Side-chain changes in a nanobody against a bS18 acetyltransferase

The target is [ribosomal protein bS18]-alanine N-acetyltransferase from Calditrichota.

Target sequence: MSDRLTTRYMTVEDLDAVMEIERRVFIDPWSRKSYEFEIIENRYSLPLVLEYAGKIVGYAVVWQVYEEFHIASLAIAPEQQGRGWGKYLLETLLKLADNADYALLEVRPSNTRAIRMYEQFGFTRLGVRKRYYQNGEDALVMRKMLRKL

Starting nanobody, numbered sequentially along the chain: QWQLVESGGGLVQAGGSLRLSCTASGRILDNHAMGWYRQTAGNEREWVAYIIGGSMNNYADSVKGRFTISRDNAKNTVYLQMNSLKPEDTAVYYCAAENLFITDGVINLTPESWGQGTPVTVSS

Computed backbone of the complex, before any changes:
């Protein structure tokens, strides 16, 4: 069972691996210092890594502020995409959101694969944030209303 | 890294209440998992409750409905409110900062640091 997916806290020691993925996945990558802030300083942050066979294969940053569970970043290493691990990580994050009223995220409108995944999880399109990304692309804001169990 | 200090223990009659506090000397992130455990003489520590973030919590079956875990992040403190106490609740109570692991949707916590403990005695 050494080949199980495990999600755990992100640490500063993970940041070499995280930054290697970040620069490959995002057109507008966060800096290492931004991730250090999320790990060390941001009181509302829950930064997590996804491991498989002892290696970091993905990660997420969540901001949990009162009723809102904000998925601020979610990434799977490019060589690991297409294996359902983005869905797995999203499902894991939503289990951690059981006391929130809703989950919220931003996504590029051009990222149709991610949008389809979010819609499959019950996210609906809420609105647009104009020129949110560095390339001038708007961000689609999506929301999932949550049930507490 | 974190030094955890429990307080609020003491002697109480069955049916009574106590509120335990766990104050950290270092900064704890608001979403870091924290837990309460208890230990009777000659036994291993048993898990009592956890809190992840500000409000995600769970309890051992033996204390559900009687104990409430909460936190006040401005004071860097986690609380355990213990109501309707029974003699079998007699133990040394420990708080812990928890490592979090989620495999197959199952939340697993493992203590990474402990406080010194605060004794609670419930007399009949």
């Amino acid at each position: 069972m050494s080949d199980r997916l495990t999600t755990r806290y992100m640490t500063v020691e993970d940041l070499d691996a995280v930054m290697e993925i970040e620069r490959r996945v995002f057109i507008d990558p966060w800096s290492r210092k931004s991730y250090e802030f999320e790990i060390i300083e941001n009181r509302y942050s829950l930064p997590l890594v996804l491991e498989y066979a002892g290696k970091i294969v993905g990660y997420a940053v969540v901001w949990q502020v009162y009723e809102e569970f904000h998925i601020a970043s979610l990434a799977i290493a490019p060589e690991q995409q297409g294996r359902g691990w983005g869905k797995y990580l999203l499902e894991t994050l939503l289990k951690l959101a059981d006391n929130a009223d809703y989950a919220l995220l931003e996504v590029r409108p051009s990222n149709t694969r991610a949008i389809r995944m979010y819609e499959q999880f019950g996210f609906t399109r809420l609105g647009v944030r104009k020129r949110y990304y560095q390339n001038g692309e708007d961000a689609l804001v999506m929301r999932k209303m949550l049930r507490k169990l | 890294q974190w030094q955890l200090v429990e307080s609020g223990g003491g002697l109480v009659q069955a049916g009574g209440s106590l509120r335990l506090s766990c104050t950290a000397s270092g900064r704890i992130l608001d979403n870091h998992a924290m837990g309460w455990y208890r230990q009777t003489a000659g036994n291993e520590r048993e898990w009592v409750a956890y809190i992840i973030g500000g409000s995600m919590n769970n309890y051992a079956d033996s204390v559900k409905g009687r104990f409430t875990i909460s936190r006040d992040n401005a004071k860097n403190t986690v609380y355990l409110q213990m109501n309707s106490l029974k003699p079998e609740d007699t133990a040394v109570y420990y708080c812990a900062a928890e490592n979090l692991f989620i495999t197959d949707g199952v939340i697993n916590l493992t203590p990474e640091s402990w406080g010194q403990g605060t004794p609670v005695t419930v007399s009949s």

Every structure and every effect on binding described here is a computational prediction, not a measurement.

1. The first design is D30G+F101T. In CDR1, D30 lies against target R43, forming a salt bridge and a backbone hydrogen bond; in CDR3, F101 rests on target T6 and R8. Placed in the starting nanobody, the pair shifts predicted binding strongly for the better and becomes the running best. G30 only grazes R43 and T101 keeps just T6, but binder I28 now meets target E41 and R43, and binder S55 hydrogen-bonds to target Q64. Smaller residues may let the loops settle more favorably, though neither mutation can be credited alone.

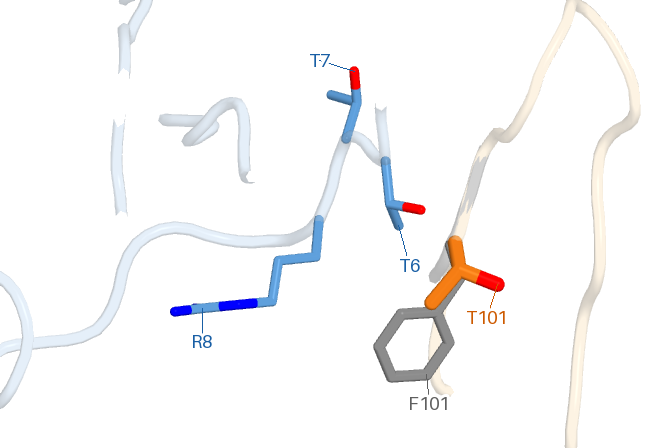
F101T beside target T6, T7 and R8, with the old side chain gray, the new one orange and target residues blue. Only one of the repeated predictions is pictured each time, with dashes for its possible hydrogen bonds; the description keeps to bonds found in a majority of the models.

2. In N57R+L100N, N57 of CDR2 starts out brushing target N99, and L100 of CDR3 lies against target Y9. The prediction: a far worse binder, so the running best stands. The variant cannot be placed on the target with confidence, leaving no contacts to interpret. Losing a nonpolar partner for the Y9 ring is a plausible cause, but the arginine may also contribute.

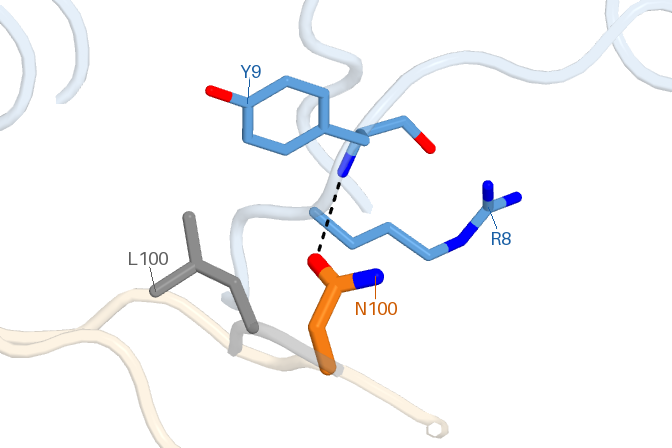
L100N beside target R8 and Y9.

3. M56T+T103V replaces a CDR2 methionine touching target K95, L96 and D98, and a CDR3 threonine that contacts target R4 and hydrogen-bonds to T6. Were the binder to take on both, the expected result would be improved binding, and they are carried forward. T56 hydrogen-bonds to the L96 backbone and retains D98, V103 fits against R4 and T6, and binder D104 gains a hydrogen bond to target Y88. A short hydroxyl side chain may suit the backbone at the end of the target's helix, while valine preserves threonine's branched shape with more nonpolar surface.

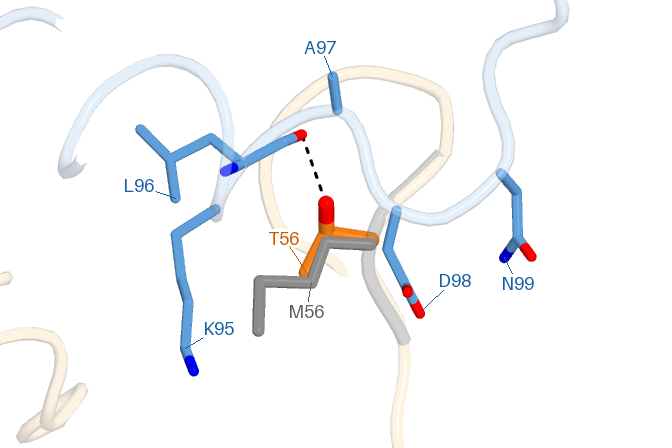
M56T beside target K95 through N99.

4. H32L+G53T alters H32, which leans on target Y9, and G53, which scarcely reaches target Q64. Introduced into the running best, the pair leaves predicted binding about where it was and is not kept. L32 still meets Y9, while T53 contacts Q64 and hydrogen-bonds to the target L96 backbone. The backbones of binder N31 and A74 also gain bonds to target S45 and R43, respectively. The contacts do not explain why these additions bring no benefit.

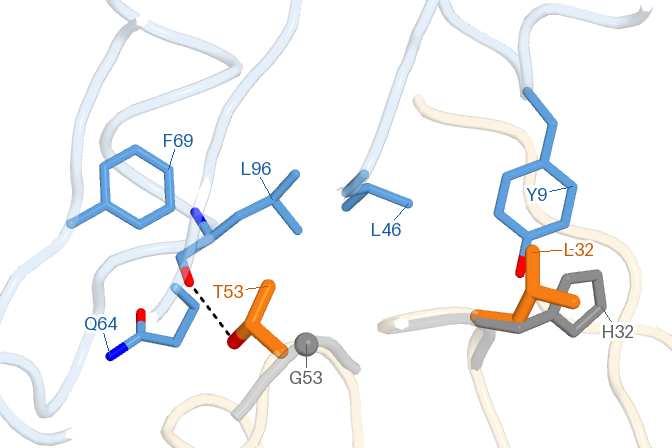
H32L+G53T among target Y9, L46, Q64, F69 and L96.

5. V103L lengthens the side chain lying against target R4 and T6. The computed verdict: a worse binder, so valine stays. L103 keeps R4 but loses T6, and binder D104 gives up its side-chain hydrogen bond to target Y88. Both residues are hydrophobic, so shape probably matters: valine is compact and branches close to the backbone, which suits an extended chain beside a target strand.

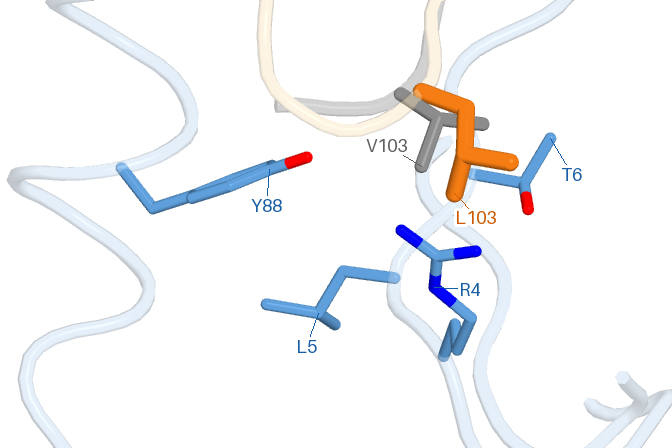
V103L beside target R4, L5, T6 and Y88.

6. A33L+E98Y changes residues in CDR1 and CDR3 whose backbones both hydrogen-bond to target Y9. Were the binder to adopt them, it would suffer a large predicted loss of binding, and neither is kept. L33 retains its bond, whereas Y98 hardly touches Y9. The bulkier side chains may disturb the way the loops close around this tyrosine.

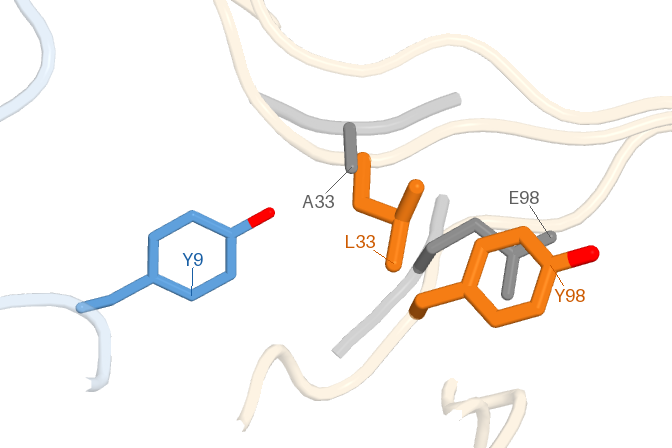
A33L+E98Y around target Y9.

7. I102H+D104F falls within CDR3. I102 pairs backbone to backbone with target T7 and nestles against T92 and L96; D104 forms a salt bridge with target R4 and hydrogen-bonds to Y88. In the running best, these mutations shift predicted binding sharply for the worse and are dropped. No reliable arrangement of the complex emerges. Putting a polar ring on a largely nonpolar patch, while exchanging a hydrogen-bonding carboxylate for a phenyl group, could undermine both attachments.

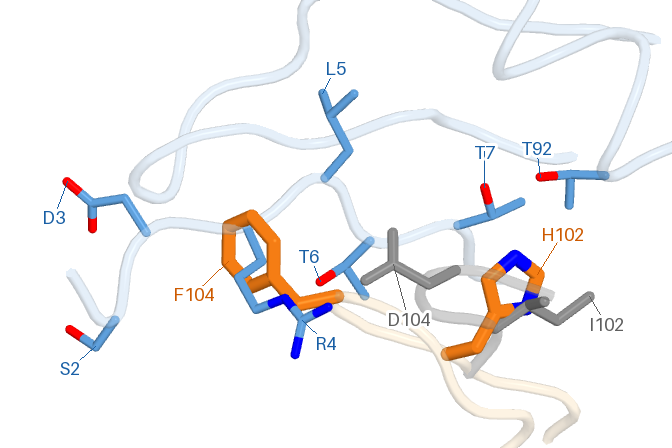
I102H+D104F overlaid on the earlier design's pose, near target R4, T6, T7 and T92.

8. N31T+G53T replaces N31, which touches target Y44 and hydrogen-bonds to its backbone, and G53, at the fringe of target Q64. The modelled outcome: a much worse binder, which is set aside. T31 bonds instead to target Y9 and S45, and T53 meets Q64. Binder N73 loses its contact with Y44, and binder E98 its bond to Y9. Since G53T is tolerated in design 4, suspicion falls on N31T, whose shorter, branched side chain may be unable to stand in for the amide.

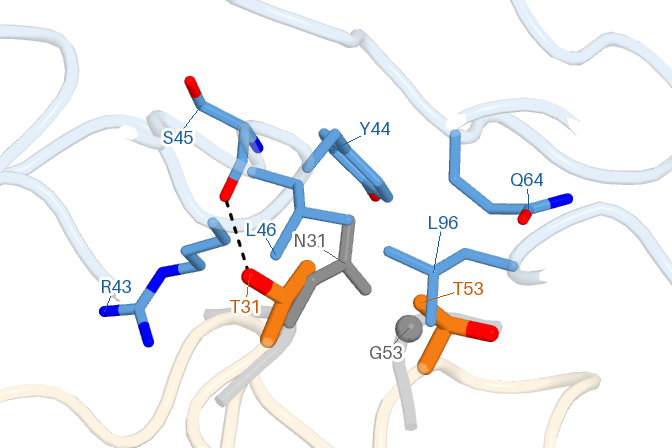
N31T+G53T with target R43 through L46, Q64 and L96.

9. H32R+I102S changes the histidine against target Y9 and the isoleucine that bonds to target T7 and rests on T92 and L96. Taking on both would bring a large loss of predicted binding, so the running best is unchanged. R32 keeps Y9 and bonds to the target I39 backbone, and binder N31 gains bonds to target S45 and Q64. S102 retains only the T7 backbone pairing, binder T101 and V103 leave target T6, and binder D104 loses a bond to target Y88. The losses cluster in CDR3, suggesting that serine is too small and polar to hold that loop in place.

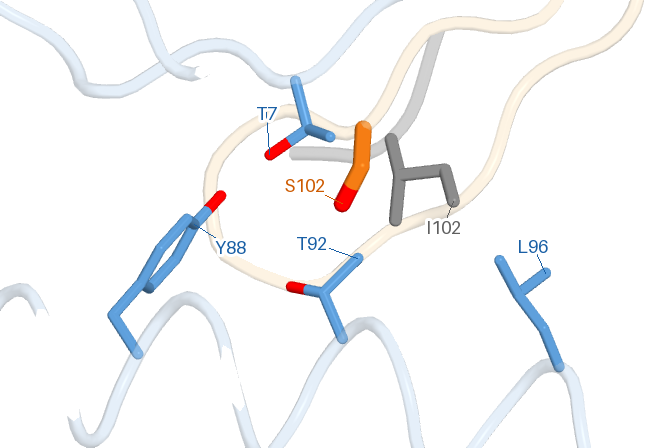
I102S among target T7, Y88, T92 and L96.

10. T56I+N57I removes neighboring polar groups: T56 bonds to the target L96 backbone and touches D98, while N57 skims target N99. Placed in the running best, the pair shifts computed binding very unfavorably and is discarded. I56 touches L96 without the hydrogen bond, and I57 finds no stable partner. Binder I52 and N73 also lose target L96 and Y44, respectively. Isoleucine is branched like threonine, so the missing hydroxyl or extra bulk may matter, although N57I could share the blame.

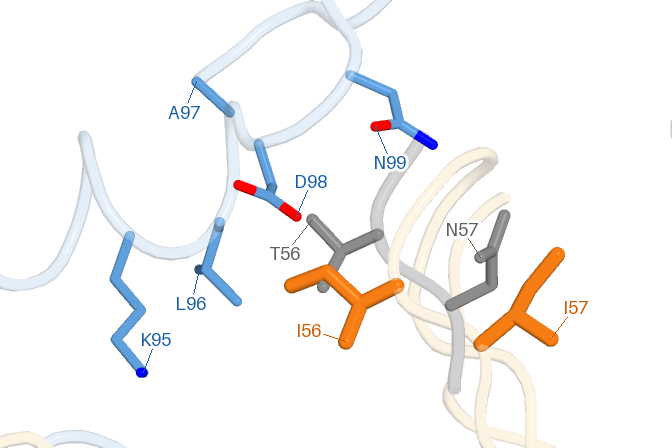
T56I+N57I beside target K95 through N99.

11. D104N+I107V neutralizes the aspartate linked to target R4 and Y88 and shortens an isoleucine that just reaches target L96. The prediction: a worse binder, not carried forward. N104 keeps only its backbone bond to Y88, and V107 has no persistent target contact, although binder N31 gains contact with target S45. Asparagine is close to aspartate in size, so the carboxylate itself may be valuable, but its effect is not isolated.

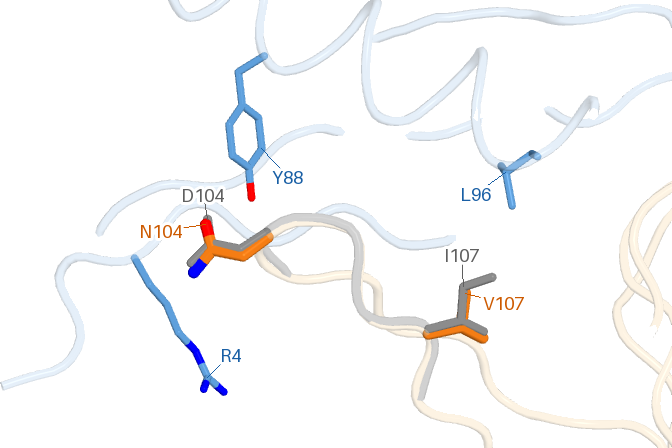
D104N+I107V with target R4, Y88 and L96.

12. V103Q puts an amide where valine meets target R4 and T6. Were the binder to take it on, binding would be expected to weaken, so valine remains. Q103 touches both residues and hydrogen-bonds to each. These bonds may not repay the cost of ordering a flexible side chain and stripping away its water. As in design 5, the compact residue is preferred.

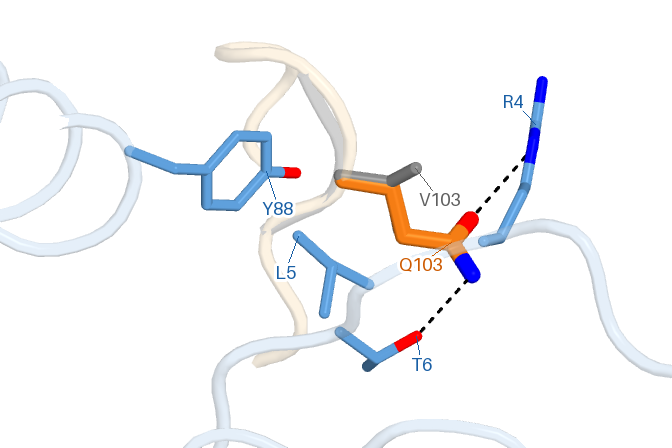
V103Q beside target R4, L5, T6 and Y88.

13. H32R alone replaces the histidine resting on target Y9. Added to the running best, it shifts predicted binding favorably and is kept. R32 preserves the Y9 contact and hydrogen-bonds to the target I39 backbone, while binder N31 gains bonds to the backbones of target S45 and Q64. Arginine's length probably lets it lie along the ring and still reach a carbonyl of the target's helix. This result also points to I102S as the harmful mutation in design 9.

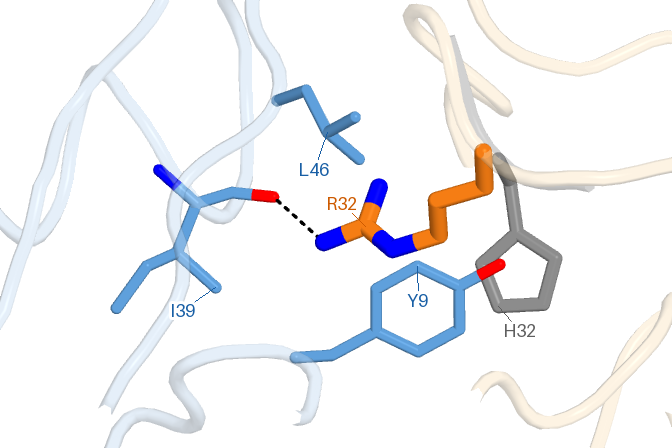
H32R with target Y9, I39 and L46.

14. T56F+L100W enlarges T56, now bonded to the backbones of target L96 and D98, and L100, which sits on target Y9. The computed result: a far worse binder, and neither mutation stays. F56 contacts target L46, V62, Q64, F69 and L96, while W100 spans target Y9, L46 and L48. However, the threonine's bonds vanish, and binder N31 loses its packing against target Y44 and its bonds to S45 and Q64. The large rings may gain hydrophobic contact at the price of displacing CDR1.

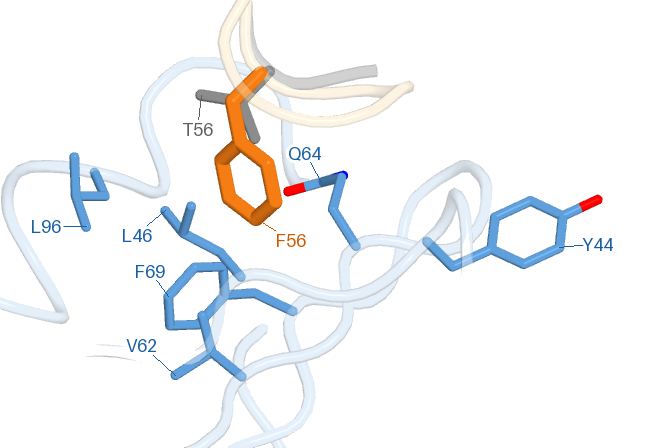
T56F, with the old binder overlaid on the new pose, among target Y44, L46, V62, Q64, F69 and L96.

15. I28K+D104I changes I28, lying against target E41 and R43, and D104, which in the running best bonds to target Y88 but no longer forms the R4 salt bridge. Adopting both would greatly reduce predicted binding, so they are left out. K28 forms a salt bridge with E41 but loses R43; I104 touches R4 and keeps only the backbone bond to Y88. Binder N31 loses its bonds to target S45 and Q64, and binder T56 its packing against target D98. The new charge pair apparently cannot offset these scattered losses.

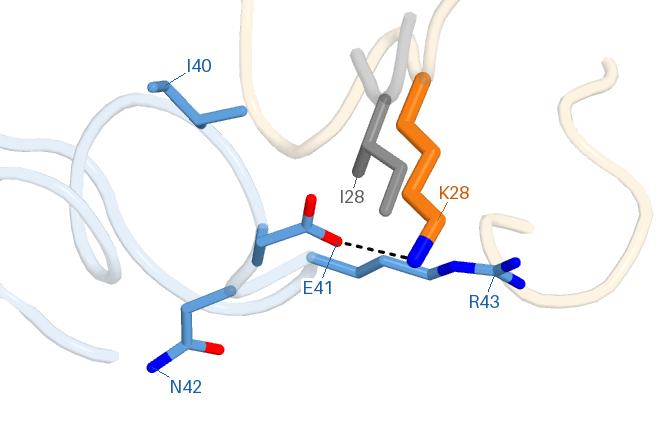
I28K beside target I40 through R43.

16. V103W+G105Q adds bulk at V103, against target R4 and T6, and at G105, in glancing contact with target K95. In the running best, the pair shifts predicted binding far for the worse and is rejected. The modelled placement is too uncertain to assign contacts. Tryptophan may be too large, consistent with designs 5 and 12, or the loop may need glycine's flexibility.

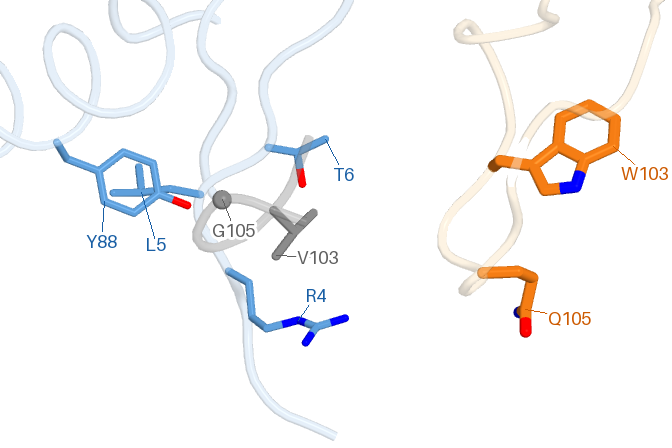
V103W+G105Q overlaid on the earlier design's pose, near target R4, L5, T6 and Y88.

The best design overall is design 13, which carries D30G+H32R+M56T+F101T+T103V and is predicted to bind far better than the start, with a confidently modelled interface.

Final sequence: QWQLVESGGGLVQAGGSLRLSCTASGRILGNRAMGWYRQTAGNEREWVAYIIGGSTNNYADSVKGRFTISRDNAKNTVYLQMNSLKPEDTAVYYCAAENLTIVDGVINLTPESWGQGTPVTVSS

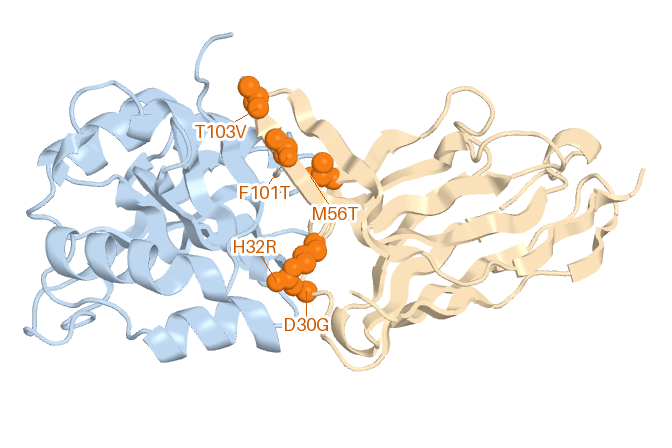
The final complex, with the target pale blue, the binder pale orange and side chains that differ from the start as orange spheres.

Against this target, the predictions favor a CDR3 with hydrophobic I102 on target T92 and L96, its backbone paired with target T7. Beside it they favor compact V103 against target R4 and T6, and the carboxylate of D104 bonded to target Y88. Target Y9 is held by nonpolar binder L100, the backbones of binder A33 and E98, and binder R32, a long hydrogen-bond donor that also reaches target I39. Short polar side chains appear best at binder positions 31 and 56, where they bond to the target's backbone, and binder I28 adds packing against target E41 and R43. Small residues at binder positions 30 and 101 are favored as a pair.

The predictions disfavor longer side chains at binder position 103. On the less certain evidence of paired mutations, they also disfavor polar residues at 102, loss of the aspartate at 104, large hydrophobic residues at 56, and added bulk at 33, 98 and 100. Extra contacts alone do not reliably improve predicted binding, especially when they come at the expense of existing hydrogen bonds to the target's backbone.